# A nanobody against an Ssb-like OB fold

The nanobody covers a patch of β-strands and flanking loops on its target, the single-stranded DNA binding protein Ssb-like OB fold domain-containing protein. The strands expose aromatic and polar side chains, while the rim is rich in lysine and arginine.

Target sequence: MKIAELKPGMRRVDVKGKIVDVESPREVQTKFGPGQVASATLQDESGSVKVTLWNENISKVAVNDTVEIQNGYVDSFRGELQLNVGRYGKLAKVE

Starting nanobody: EVQLVESGGGVVQPGGSLRLSCAASGFTDDERGMYWYRQAAGIERELIASISYLGDAYYVDSVKGRFTISRDNSENTMYLQMNSLRAEDTGLYYCARYYDYYEADGDDPFYWGQGTLVTVSS

This is the structural model for those sequences.
């Protein structure tokens, strides 16, 4: 689906786009212990969205990579959409 | 410990109104969206409305103009005002919200309430 079609509360979404920015990772405490999190910007022809990347997913992307997210979910934080991969989701570099 | 508690369901005639509430407690990140889902018999739960921490609302087409979502951040409570109710609105209504900083352990990322039943019948 296209990025502009994403709405908060959507589950099991599949999107493909280009990484145009990756913020520096930061360490946070989670209910499962410390984890690393970074925000990236994913863009397609319809728009862009922030993607939350956790742990090993952070190293899977670089600026200008084309990636696909399968079975992601969409949340809202402070009025901004966030696309999340989640444990059941997959992030893969396409080219 | 996190909790979502729905209330306000009941039996109402077509054209009637109900107001649902969802009280949230125990979350460490209060600035996330909250969601109403509904489940008719034999069907999977479906999203019907969402509201951001700043009050921006989204509705699916089948409820636009009839339902109004709102939230009171000082009480950690979300509401759904349901007007012009129809028989097809009958179902179990769930409040939902994502985990704080989860992960991501691979379970469903939503906390779900227990649901409150809405029955629209003459």
């Amino acid at each position: 689906m296209k990025i502009a079609e994403l709405k908060p509360g959507m589950r099991r979404v599949d999107v493909k786009g280009k990484i145009v920015d990756v913020e520096s990772p930061r360490e946070v405490q989670t209910k499962f212990g410390p984890g690393q999190v970074a925000s990236a910007t994913l863009q397609d022809e319809s728009g862009s969205v922030k993607v939350t990347l956790w742990n090993e997913n952070i190293s899977k992307v670089a600026v200008n990579d084309t990636v696909e997210i399968q079975n992601g979910y969409v949340d809202s934080f402070r009025g901004e959409l966030q696309l999340n991969v989640g444990r059941y989701g997959k992030l893969a570099k396409v080219e | 410990e996190v909790q979502l508690v729905e209330s306000g369901g009941g039996v109402v005639q077509p054209g009637g109104s109900l107001r649902l509430s969802c009280a949230a407690s125990g979350f460490t990140d209060d600035e996330r969206g909250m969601y109403w889902y509904r489940q008719a018999a034999g069907i999977e739960r479906e999203l019907i409305a969402s509201i951001s921490y700043l009050g921006d609302a989204y509705y699916v087409d089948s409820v636009k103009g009839r339902f109004t979502i709102s939230r009171d951040n000082s009480e950690n409570t979300m509401y759904l005002q349901m007007n012009s109710l129809r028989a097809e609105d009958t179902g179990l209504y769930y409040c939902a919200r994502y985990y704080d900083y989860y992960e991501a352990d691979g379970d469903d990322p939503f906390y779900w309430g227990q649901g409150t039943l809405v029955t629209v019948s003459s």

Residues are numbered sequentially along each chain, not by an antibody scheme. Initially, CDR1 lies along target Asp75 to Arg78, CDR2 and the framework meet the stretch from Lys7 to Arg12, and CDR3 reaches Tyr73 and Phe32. All structures and all shifts in binding are computed predictions, unconfirmed by measurement. Each variant is made from, and compared with, the best design so far, called the incumbent.

## 1. Y35R/Y111D

Y35R/Y111D ranks worse than the starting design and cannot be placed reliably on the target. Binder Tyr35, in CDR1, ordinarily rests on target Pro8 and Gly9 and hydrogen-bonds to Asp75 and the Ser76 backbone. CDR3 Tyr111 has no persistent contact, so suspicion falls mainly on Y35R.

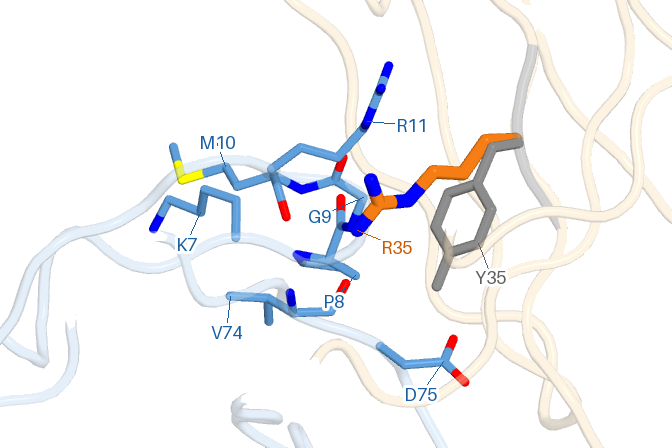
Y35R laid onto the earlier pose, with the old side chain gray, the new one orange and target residues, including Pro8, Gly9 and Asp75, blue. These views use one predicted model apiece and draw its polar contacts as dashes; a bond that most other predictions lack is treated as absent in the text.

## 2. G33A/D56K

With G33A/D56K the design ranks about the same, and the incumbent stays. In CDR1, Ala33 keeps glycine's backbone hydrogen bond to target Ser76 and adds packing there, while CDR2 position 56 loses a faint contact with target Gly79. Binder Tyr35 loses its bond to Ser76 and binder Leu54 leaves target Arg78, possibly offsetting any gain.

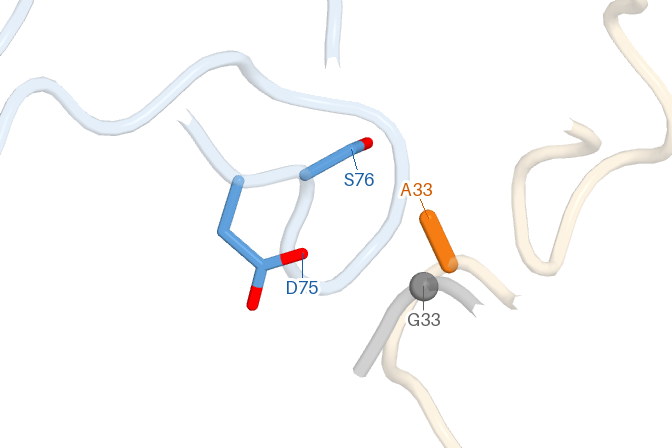
G33A beside target Asp75 and Ser76.

## 3. Y35A/D108S

The pair Y35A/D108S ranks worse, with no dependable binding mode. Alanine lacks the ring and hydroxyl of binder Tyr35, and serine cannot reproduce the salt bridge from CDR3 Asp108 to target Arg11. Either loss could contribute.

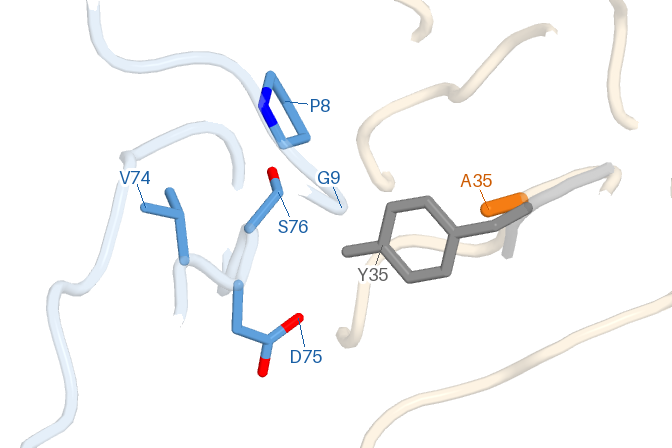
Y35A with target Pro8, Gly9, Asp75 and Ser76.

## 4. Y53H

Y53H ranks better and becomes the incumbent. This CDR2 tyrosine has no stable partner, whereas the histidine lies against target Arg78, which binder Leu54 releases. Binder Ser50 also gains a hydrogen bond to the backbone of target Pro8, suggesting that the smaller ring lets CDR2 settle more favorably.

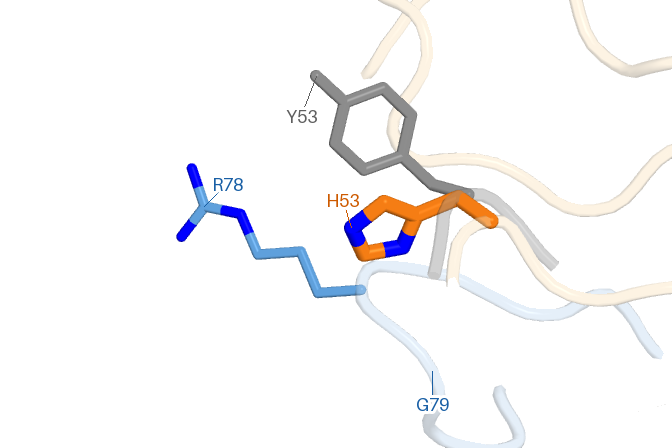
Y53H near target Arg78 and Gly79.

## 5. G33D/D105E/P109A

G33D/D105E/P109A ranks far worse, and its placement is uncertain. In the incumbent, binder Gly33 pairs with the backbone of target Ser76, while CDR3 Asp105 grazes target Arg87 and Pro109 leans on target Tyr73. A carboxylate at position 33 might crowd the strand or repel target Asp75, but no change is isolated.

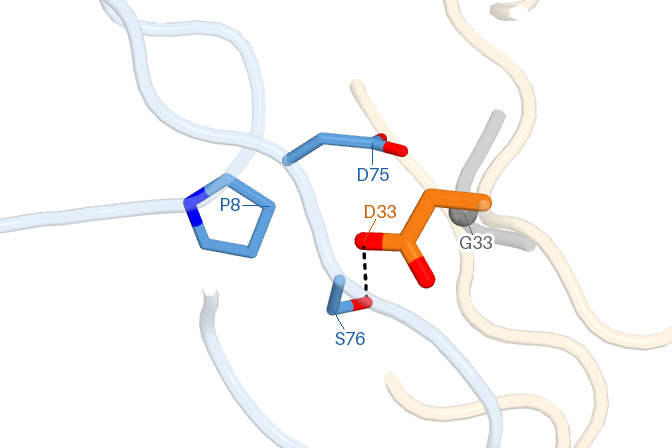
G33D with target Pro8, Asp75 and Ser76.

## 6. Y98F/Y101P

The CDR3 changes Y98F/Y101P rank better and are both carried forward. Phe98 keeps the ring's contacts with target Tyr73 and Asp75 and adds Val74. Pro101 brushes target Trp54, Tyr73 and Asn84, where tyrosine holds no lasting contact. Binder Tyr102, Asp105 and Trp112 newly engage target Thr30, Arg87 and Arg11, respectively, so the benefit may come from a reshaped loop.

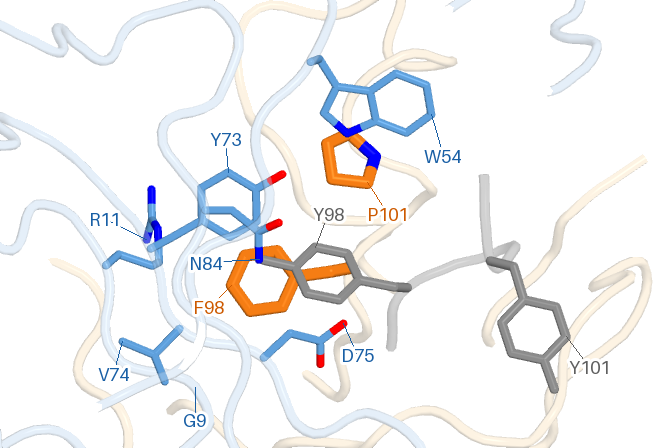
Y98F/Y101P with target Trp54, Tyr73, Val74, Asp75 and Asn84.

## 7. F98A/Y99G

F98A/Y99G ranks better and takes over as incumbent. Ala98 retains only the contact with target Asp75, and position 99 has no steady partner before or after. Binder Phe110 now reaches target Tyr73. Removing bulk from the base of CDR3 plausibly lets this ring take over some of the packing that Phe98 gives up.

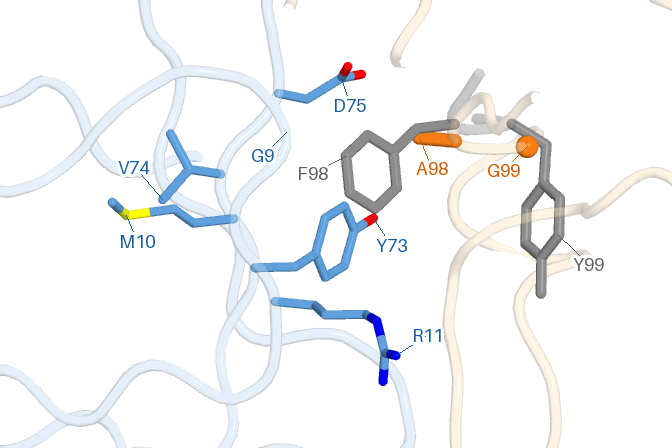
F98A/Y99G with target Arg11, Tyr73, Val74 and Asp75.

## 8. R32H/G99P

Combining R32H/G99P gives a variant that ranks far worse. CDR1 Arg32 forms a salt bridge with target Asp75, lies against Phe77 and hydrogen-bonds to Gln82. Histidine keeps Phe77 and a hydrogen bond to Asp75, but loses the rest. Binder Pro99 stays clear of the target, yet may forbid a backbone shape that glycine allows, so the lost contacts need not be the cause.

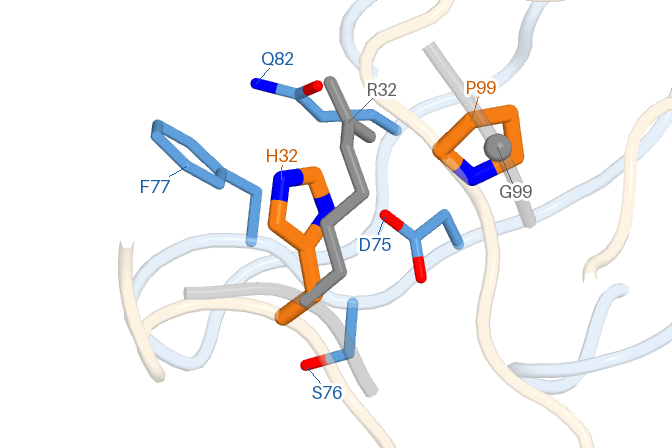
R32H/G99P with target Asp75, Phe77 and Gln82.

## 9. S50L/F110V

S50L/F110V ranks far worse and yields no trustworthy model of the complex. Leucine lacks the hydroxyl with which CDR2 Ser50 can bond to the backbone of target Pro8. Valine is probably too short to span target Gly9, Arg11 and Tyr73 as CDR3 Phe110 does. The two effects cannot be separated.

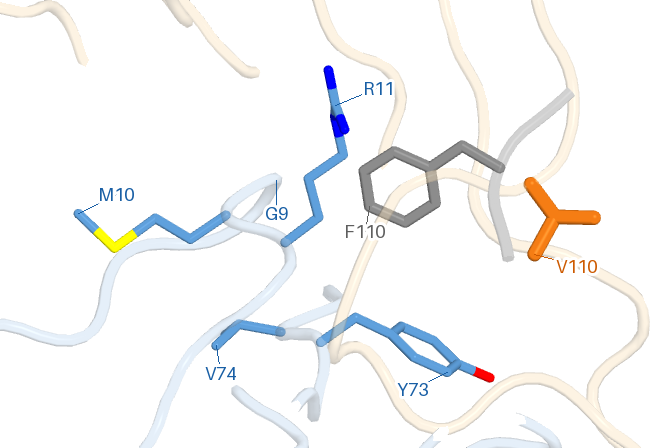
F110V laid onto the earlier pose, with target Gly9, Arg11 and Tyr73.

## 10. P101I/E103D

P101I/E103D ranks roughly level with the incumbent and is not kept. In CDR3, Ile101 trades proline's glancing contacts for packing on target Thr30. Asp103 preserves glutamate's salt bridge to target Lys31 but loses Phe32, and the backbone of binder Gly106 gains a bond to target Tyr88. These exchanges appear to balance.

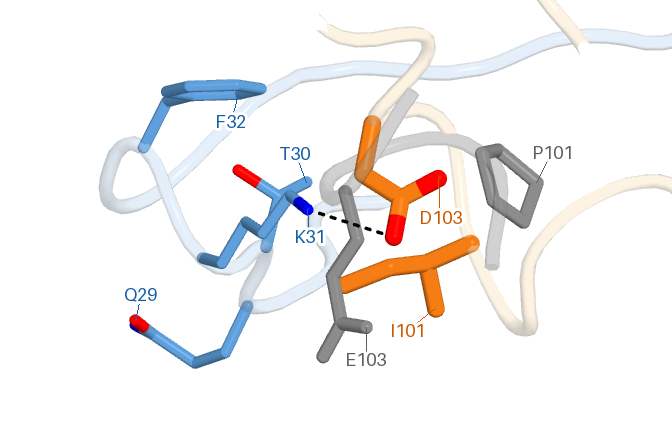
P101I/E103D near target Thr30, Lys31 and Phe32, with the old binder laid onto the new pose.

## 11. S52T/D108P/P109G

S52T/D108P/P109G ranks far better, and all three changes are retained. CDR2 Thr52 sits against target Ser76, which serine only skims. In CDR3, Pro108 exchanges aspartate's salt bridge with target Arg11 for packing on Trp54, and Gly109 replaces proline's packing on target Tyr73 with a backbone hydrogen bond.

Binder Tyr102 gains packing and backbone pairing with target Lys31, and binder Leu54 returns to Arg78, although binder Ala98 leaves Asp75. Proline suits an aromatic face, and moving it may reseat CDR3, but the credit belongs to the set.

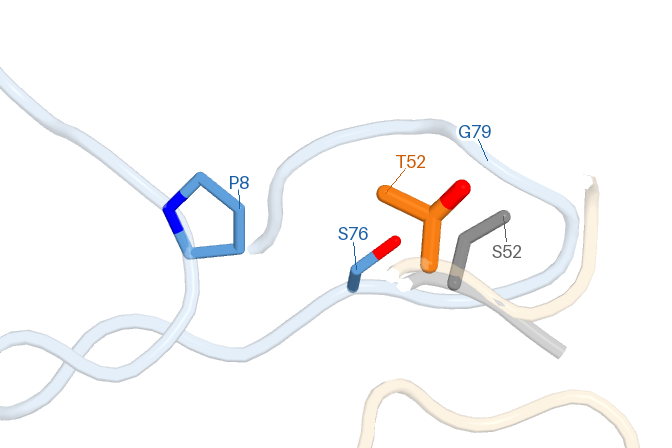
S52T with target Pro8, Ser76 and Gly79.

## 12. Y58E/D107E

With Y58E/D107E the design ranks far worse. CDR2 Glu58 replaces tyrosine's packing on target Lys7 with a salt bridge. CDR3 Asp107 nestles against target Trp54, Tyr73 and Gly86, hydrogen-bonding to Tyr73 and the Gly86 backbone, and the longer glutamate loses those bonds. Binder Ser50, Leu54 and Tyr102 also shed contacts. The new charge pair apparently cannot compensate.

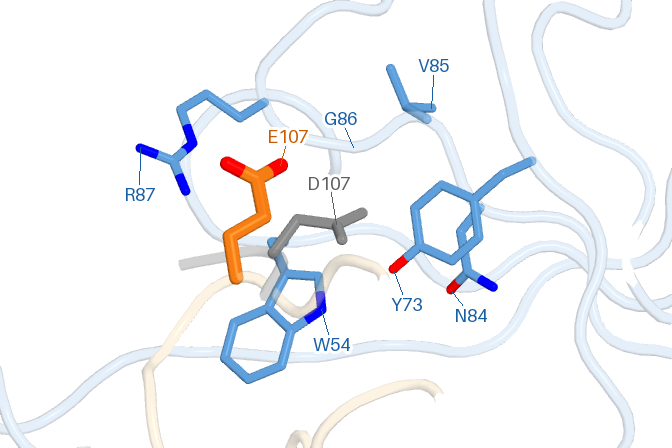
D107E with target Trp54, Tyr73 and Gly86.

## 13. Y35R

On its own, Y35R ranks far worse, leaving the binder without a credible pose. Arginine might seem a good partner for target Asp75, but it probably cannot match a ring that covers Pro8 and Gly9 while holding a hydroxyl toward Asp75 and Ser76. This reading also fits both earlier variants lacking Tyr35.

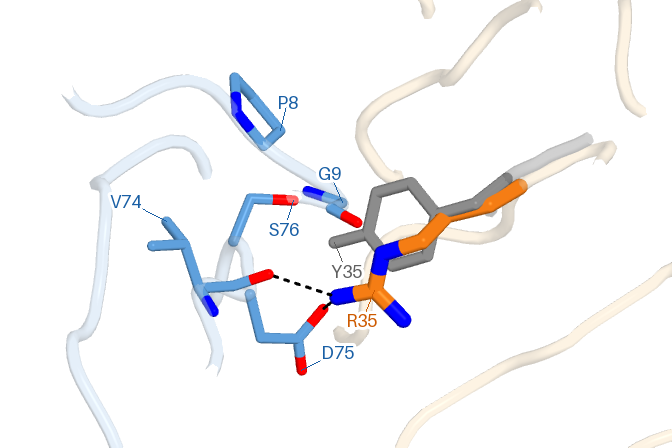
Y35R with target Pro8, Gly9, Asp75 and Ser76.

## 14. D107V

The single change D107V ranks far worse. Valine is close to aspartate in size, but its side chain cannot hydrogen-bond, and it disengages from target Trp54, Tyr73 and Gly86. Binder Tyr102 and Pro108 leave target Lys31 and Trp54, although binder Ala98 regains Asp75. The carboxylate thus seems to anchor the surrounding loop.

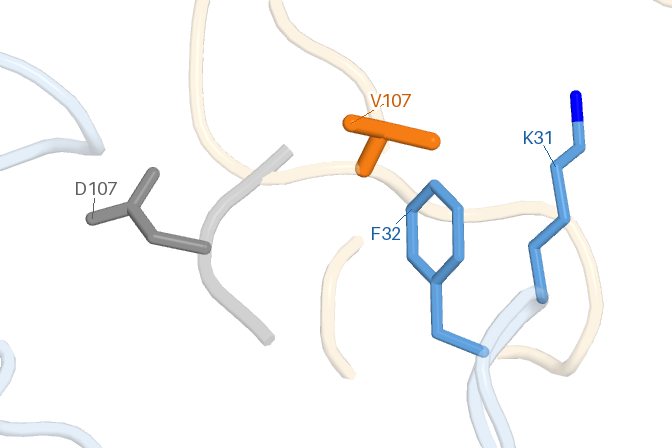
D107V with target Lys31 and Phe32, the old binder laid onto the new pose.

## 15. D107W

D107W ranks worse. Tryptophan abandons aspartate's site for target Phe32 and Arg87. Binder Ala98 again touches Asp75, but binder Tyr102 loses target Thr30 and Lys31. The new packing may soften the penalty relative to valine without replacing the short polar anchor.

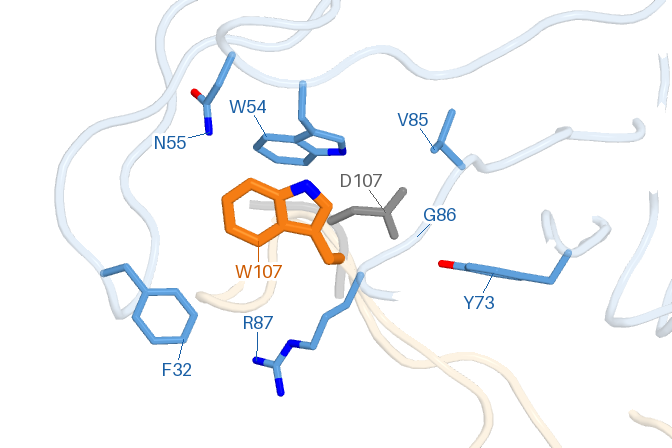
D107W with target Phe32, Trp54, Tyr73 and Arg87.

## 16. R32H/L54D

R32H/L54D ranks about the same, leaving the incumbent in place. Binder His32 again keeps target Phe77 and a hydrogen bond to Asp75, without arginine's salt bridge or bond to Gln82. CDR2 Asp54 only grazes target Arg78 and Gly79, where leucine packs, and binder Asp29 gains contact with Phe77. Histidine is tolerated here, which points toward G99P in variant 8, although the backgrounds differ.

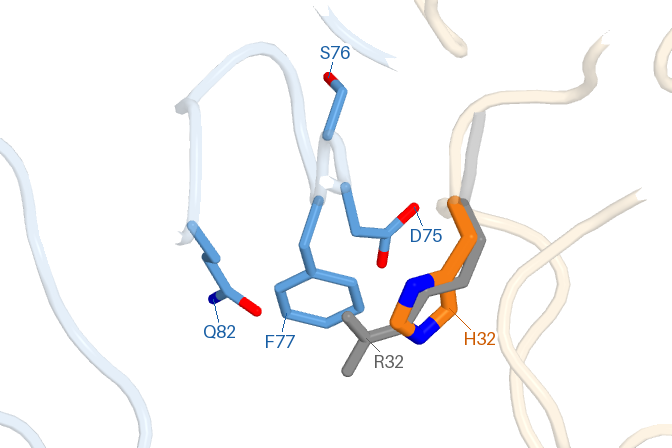
R32H beside target Asp75, Phe77 and Gln82.

## The resulting design and what the target favors

The best design is variant 11, which ranks far better than the start and has a confidently predicted interface. It carries S52T/Y53H/Y98A/Y99G/Y101P/D108P/P109G.

Final sequence: EVQLVESGGGVVQPGGSLRLSCAASGFTDDERGMYWYRQAAGIERELIASITHLGDAYYVDSVKGRFTISRDNSENTMYLQMNSLRAEDTGLYYCARAGDPYEADGDPGFYWGQGTLVTVSS

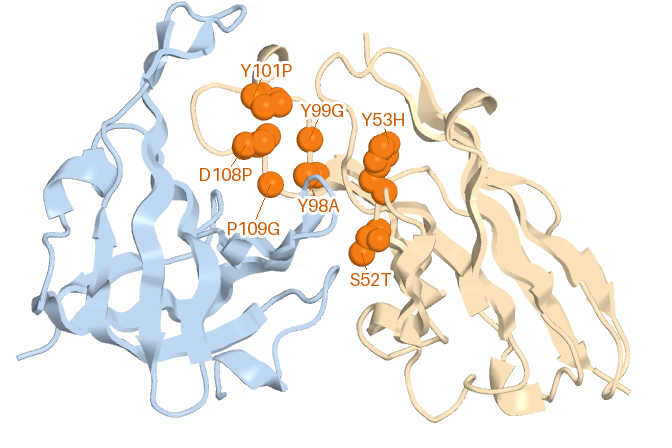
The final complex, with the target pale blue, the binder pale orange and side chains that differ from the start as orange spheres.

The predictions most clearly favor a tyrosine at binder position 35, bridging target Pro8 and Gly9 to Asp75 and Ser76, and an aspartate at 107, hydrogen-bonding to target Tyr73 and Gly86. Between these anchors, grouped changes support small residues at 98 and 99, prolines at 101 and 108 against target Trp54, glycine at 109 and an aromatic ring at 110. In CDR2 they favor small hydroxyl side chains at 50 and 52, and histidine at 53 helps on its own. Position 32 can accept arginine or histidine against target Asp75 and Phe77.

The predictions disfavor arginine at 35 and hydrophobic residues at 107. With less certainty, because they appear only in combinations, alanine at 35, aspartate at 33, leucine at 50, proline at 99, valine at 110 and glutamate at 58 or 107 are also best avoided. Despite the target's basic rim, close packing and well-placed hydrogen bonds appear to matter more for predicted binding than additional salt bridges.